The target is a Sel1 repeat family protein from Acinetobacter, possibly a single domain of it: MWITKSAHNDNRVASYDLGVIYHEGKIIQKDLDRAIYWYKYSANLGYSPAQLHLVNLYQLGYGTTTPENKALAQDMYQEKIDSKSVQAFMFMAESYHYGRNDFPLDLQLARQWYQNAANLGLREAKERLKNLK

The starting binder is a nanobody, numbered sequentially along its chain: QVQLQESGGGLVQAGGSLRLTCALSERNRNISALGWFRQPPGKEREFVASLFRTFGITHYTDSVKGRFTISRDNAENTLYLQMNSLKTEDTAVYYCAAVEFSRDGSGEYSVYWGQGTQVTVSS

Computed backbone of the complex, before any changes:
């Protein structure tokens, strides 16, 4: 097994990375169903970036969407907002900043999300705002 | 930088076997996937096989399924491609690759390539 001694602690991150690989389609053929599968695996292990990818994809109507999946995605999104997760705010900011993985490139939304993170005191977000055009 | 060095290429007759080896320079990088690609004469580089950190899941292009096996020796930090039942259309320069993701969850990654090793399958 190529996984390191900390493999059990890394499963949620590794599954997210695999989801991104399938989502972008630059290394192997894009496969959105497999991307969603691995994002769900990672999200169920509590990984915020995977949860936010699922929210975006389900809101855009990708994958097999059921009322249960939409409700779960909405609950995940609301939890991150209510908890003021700096990681989630930066994830949203960077997704809009670079237009990643079916997020539109939208510098105005990126600025707003960076500002939300900066208002929580994150110095990186303040630096990103300075460089945003 | 992750450095990769392929070896094991050469000339083989159709129906034969070769095992390609890729030595990786680093053990403790955040490598999420390892893979083999090939560039046939006059064509673009194409995917052959991958080995994902996630449970050691493997993925193969259709033309090599059942003939090629990707594997890793963690003790030697070495990636292998066992190629059986070789066909003339398998002739290509073979490259190993490593995919390193940032640790911040952004989804950014870099791909590191080896120099390539020539595989020639004669009829």

The site is mostly helical. It includes a hydrophobic stretch of the target (Leu18, Val20, Ile21 and loop residues Ile27 and Ile28), the acidic Asp17 and Glu24, and the aromatic Tyr16 and Trp38. All structures and binding effects here are computed, not measured.

## Variant 1

Leucine goes in place of both Ala33 (CDR1) and Gly107 (CDR3); the predicted verdict is strongly beneficial. The original residues hardly reach the target. In a shifted pose, Leu33 meets target Ile21 and Ile27, while Leu107 lies against target Val20, His23, Glu24, His53 and Asn101, hydrogen-bonding to the last through its backbone. Filling empty space with nonpolar side chains probably explains the gain, though their shares cannot be separated. This variant becomes the parent.

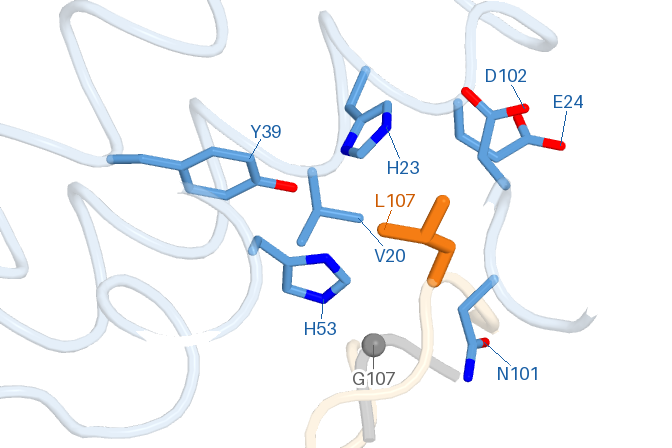
Leucine (orange) in place of Gly107 (gray), with target residues in blue, including Val20, His23, His53 and Asn101. These views use one predicted model apiece and draw its polar contacts as dashes; the text goes by what most predictions agree on, which may be fewer bonds.

## Variant 2

Binding is modelled with threonine in place of Phe101 and asparagine in place of Leu107, which hurts it badly. No reliable pose emerges. In the parent, these CDR3 residues flank target Val20, with Phe101 also covering target Asp17 and Ile21. Smaller polar side chains probably leave that surface exposed.

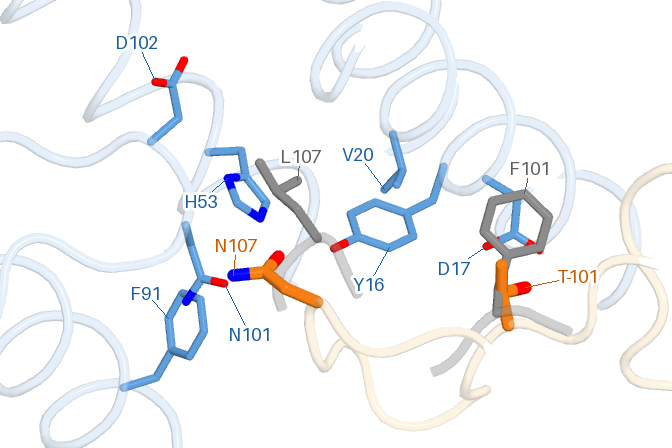
Thr101 and Asn107, laid onto the parent's pose, with target Asp17, Val20 and His53.

## Variant 3

Once arginine stands in place of Ser50 and tyrosine in place of Phe52, both in CDR2, the predicted interaction weakens sharply. Arg50 reaches target Ile28, but Tyr52 keeps only target Leu18, losing Ala14 and Asp17. The binder's His59 also loses its hydrogen bond to target Tyr22. A charge and a hydroxyl may be costly on this largely nonpolar patch.

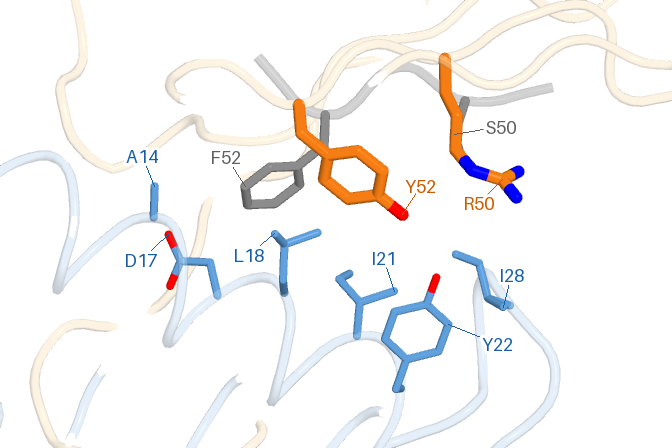
Arg50 and Tyr52 with target Leu18, Ile21 and Ile28.

## Variant 4

The binder with alanine in place of Ser106 and phenylalanine in place of Tyr109 is predicted to fall far below the parent. The pose shifts, and Ala106 gains a backbone hydrogen bond to target Tyr16. Phe109 still covers target Ile21 and Ile27 but lacks the hydroxyl that bonded to target Glu24, a plausible cause of the decline.

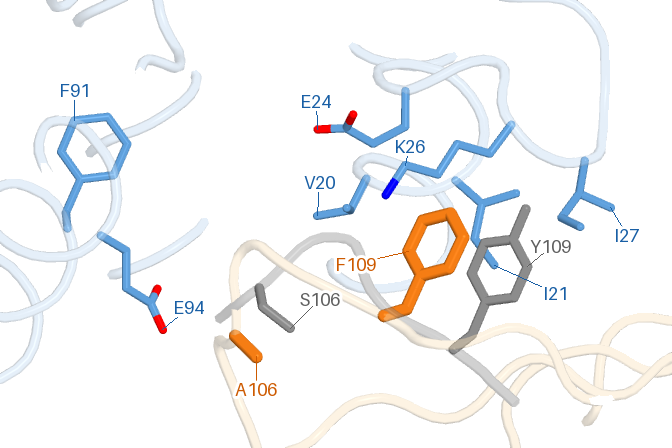
Ala106 and Phe109 with target Ile21, Glu24 and Ile27.

## Variant 5

Asparagine goes in place of both Ser106 and Leu107; the computed verdict is strongly detrimental. Position 106 stays peripheral. Asn107 trades leucine's broad contact around target Val20 and His53 for a hydrogen bond to target Tyr16, which apparently cannot replace the nonpolar burial.

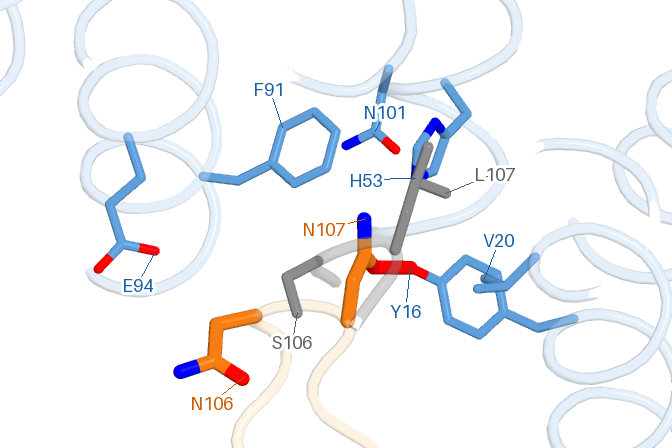
Asn106 and Asn107 with target Tyr16, Val20 and His53, the parent laid onto the new pose.

## Variant 6

Threonine in place of Ser106 and serine in place of Tyr109 greatly hurt predicted binding. The complex cannot be placed with confidence. Serine retains a hydroxyl but is probably too short to reach target Glu24 or cover target Ile21 and Ile27 as tyrosine does.

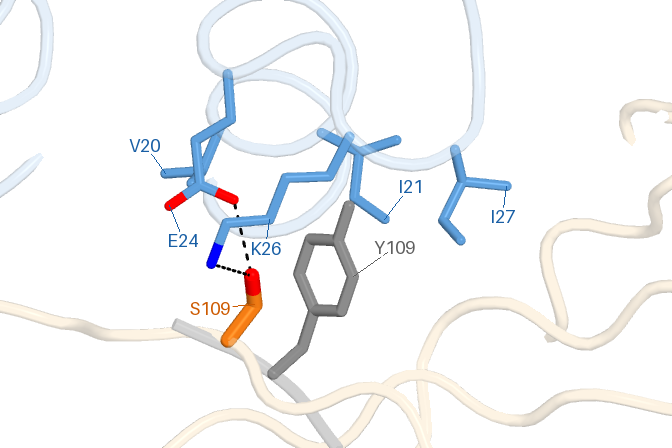
Serine in place of Tyr109, with target Ile21, Glu24 and Ile27.

## Variant 7

Once serine is in place of Gly105 and lysine in place of Tyr109, the modelled interaction weakens considerably. Lys109 forms a salt bridge with target Glu24 but gives up both target isoleucines. Ser105 touches target Met90 and loses glycine's backbone hydrogen bonds to target Tyr16 and His53. Either loss could outweigh the new charge pair.

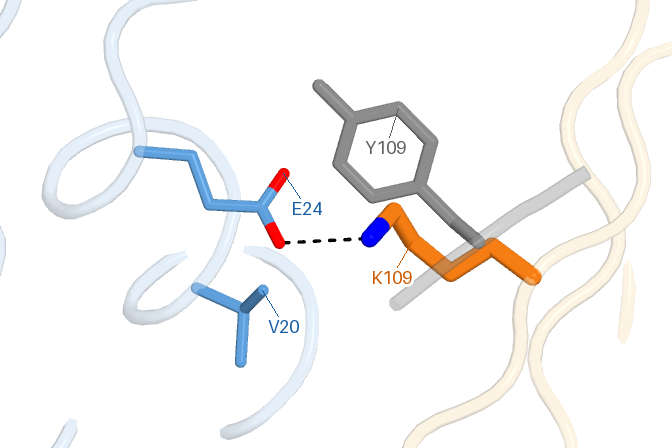
Lysine in place of Tyr109, with target Val20 and Glu24, the parent laid onto the new pose.

## Variant 8

The binder with glutamine in place of His59 and isoleucine in place of Ser106 is expected to underperform the parent badly. Gln59, in CDR2, preserves the contacts with target Tyr22 and Ile28. Ile106 gains several, including target Pro49, Met90 and Phe91. However, the pose shifts and the binder's Phe52 leaves target Ala14 and Asp17, so the local gain may come at the expense of the overall fit.

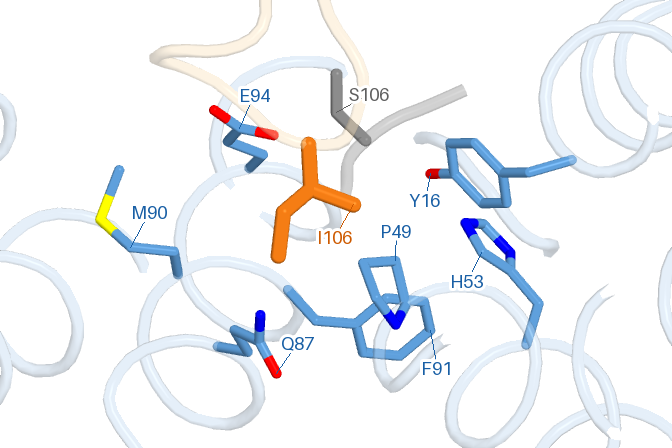
Isoleucine in place of Ser106, with target Pro49, Met90 and Phe91, the parent laid onto the new pose.

## Variant 9

Valine goes in place of Arg103 and glutamate in place of Tyr109, both in CDR3; the predicted effect is severely detrimental. No dependable pose results. Valine cannot make arginine's salt bridge with target Asp17, and glutamate would put a negative charge beside target Glu24. Both probably suit this acidic surface poorly.

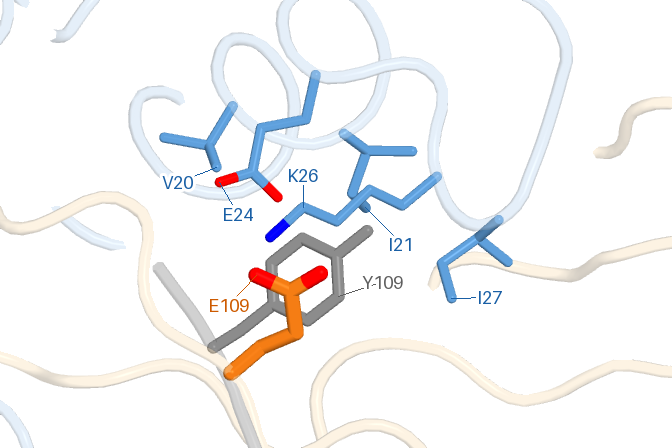
Glutamate in place of Tyr109, with target Ile21, Glu24 and Ile27.

## Variant 10

Binding is computed for isoleucine in place of Leu33 and arginine in place of Phe52, which hurt it greatly. The binder's placement becomes uncertain. Arginine would bring charge against target Ala14 and Leu18, and isoleucine's branching might disturb the fit against target Ile21.

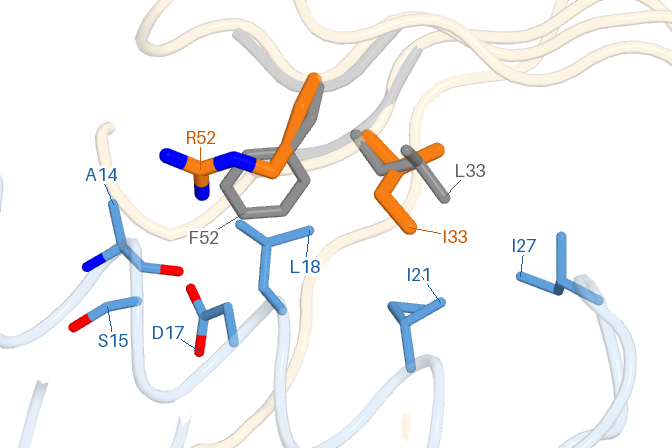
Ile33 and Arg52, laid onto the parent's pose, with target Ala14, Leu18 and Ile21.

## Variant 11

With valine in place of Thr54 and threonine in place of Phe55, the predicted interaction persists about unaltered. Val54 keeps target Ala14. Thr55 retains target Leu18 but loses Ala14, Ser15 and Trp38, while the binder's Arg29 gains a salt bridge with target Asp10. Either the CDR2 ring is dispensable or other changes compensate. The parent is kept.

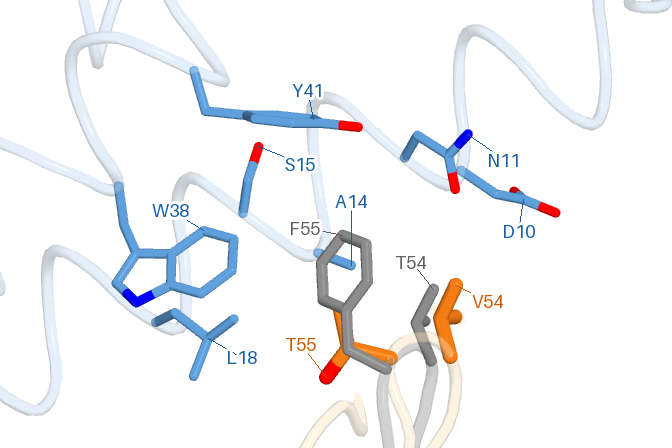
Val54 and Thr55 with target Ala14, Leu18 and Trp38.

## Variant 12

The binder with alanine in place of Phe55 and arginine in place of Gly105 trails the parent widely in predicted binding. Ala55 makes no lasting contact. Arg105 pairs with target Glu94, but glycine's bonds to target Tyr16 and His53 disappear, and the shifted pose breaks the binder's Ser32 hydrogen bond to target Asp17. Since position 55 tolerates threonine in variant 11, crowding at 105 is the likelier cause.

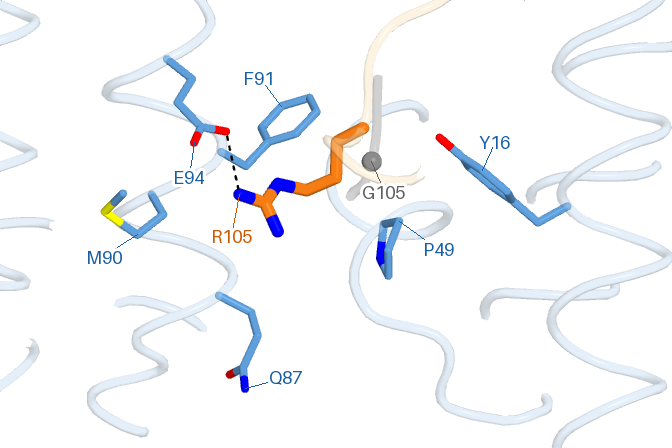
Arginine in place of Gly105, with target Tyr16, Phe91 and Glu94.

## Variant 13

Lysine goes in place of Phe52 and phenylalanine in place of Leu107; the modelled verdict is heavily detrimental. No trustworthy pose is found. Lysine would again put charge near target Leu18, and a rigid ring may not fit leucine's niche by target His53.

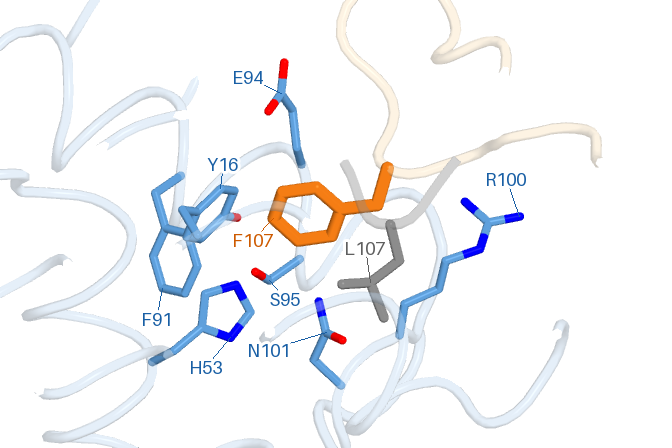
Phenylalanine in place of Leu107, with target Tyr16, His53 and Asn101.

## Variant 14

Glycine in place of Arg103 and asparagine in place of Ser106 markedly hurt computed binding. Asn106 only grazes the target, as serine does. Gly103 gives up both the contact with target Val13 and the salt bridge with target Asp17, probably the greater cost.

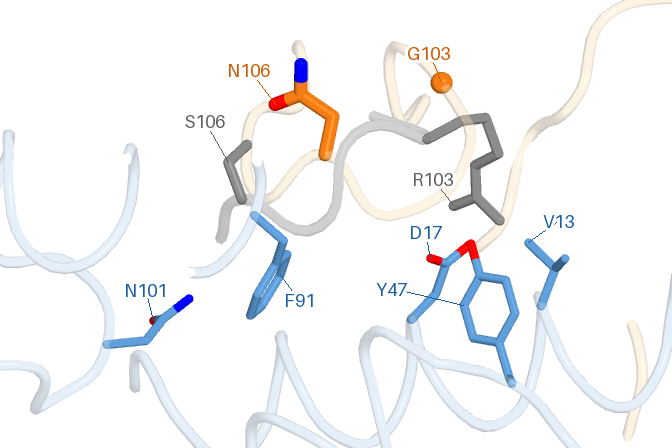
Gly103 and Asn106 with target Val13, Asp17 and Phe91.

## Variant 15

Once tryptophan is in place of Leu33 and tyrosine in place of Phe101, the predicted interaction weakens steeply. The pose is left unresolved. Both parent residues touch target Ile21, so enlarging them together may overfill that space.

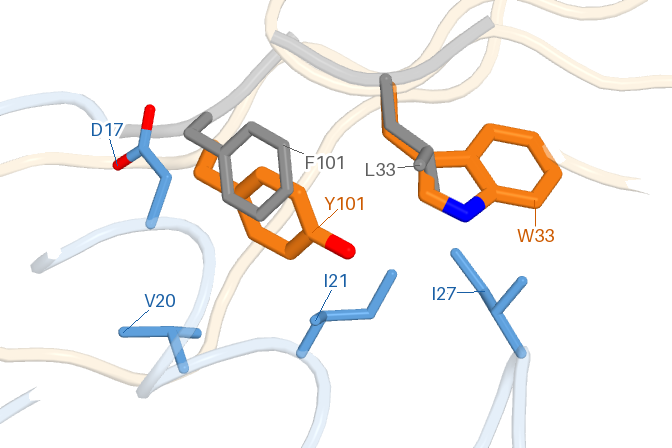
Trp33 and Tyr101 with target Val20, Ile21 and Ile27.

## Variant 16

The binder with valine in place of Ser50 and threonine in place of Ser110 is predicted to outbind the parent. Val50 rests against target Ile28, which serine only brushes, and the binder's Phe52 regains target Ile21, although Leu33 loses target Ile27. Position 110, in CDR3, makes no steady contact either way. A compact nonpolar partner for Ile28 is the likelier explanation, though it is not tested alone. Both substitutions are carried forward.

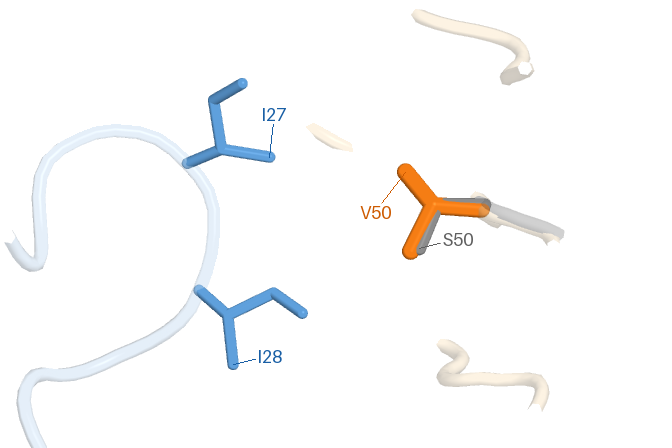
Valine in place of Ser50, with target Ile27 and Ile28.

## What the predictions favor

The best design is variant 16, carrying Leu33, Val50, Leu107 and Thr110: QVQLQESGGGLVQAGGSLRLTCALSERNRNISLLGWFRQPPGKEREFVAVLFRTFGITHYTDSVKGRFTISRDNAENTLYLQMNSLKTEDTAVYYCAAVEFSRDGSLEYTVYWGQGTQVTVSS

Its predicted binding is far better than that of the starting nanobody, with moderate confidence in the interface.

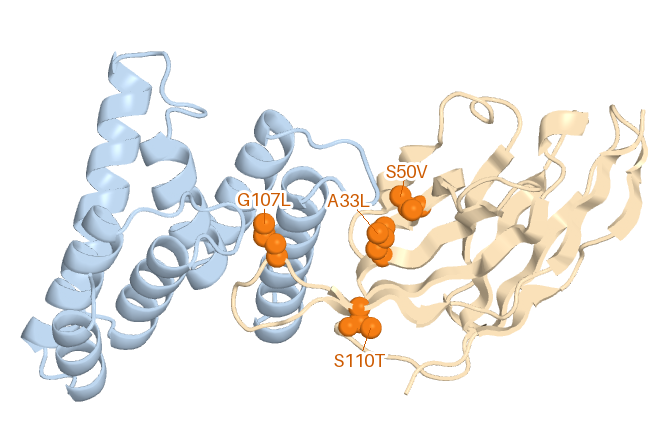
The final complex, target pale blue and binder pale orange, with side chains that differ from the start as orange spheres.

Because substitutions come in pairs, each position's preference is an inference. The predictions favor moderately sized aliphatic side chains on the target's hydrophobic stretch: binder Leu33 at Ile21, Val50 at Ile28, and Leu107 at Val20 and His53. The binder's Phe52 and Phe101 complete this cover.

The favored polar contacts are binder Ser32 and Arg103 with target Asp17, the Gly105 backbone with target Tyr16 and His53, and Tyr109, whose ring covers target Ile21 and Ile27 while its hydroxyl bonds to Glu24. Binder positions 54 and 55 appear more forgiving.

The predictions disfavor charge at binder positions 50 and 52, added polarity at 52, 101 and 107, bulky rings at 33 and 107, and replacing Arg103, Gly105 or Tyr109. No variant that alters Ser106 helps either. New contacts appear worthwhile only when the main existing ones survive.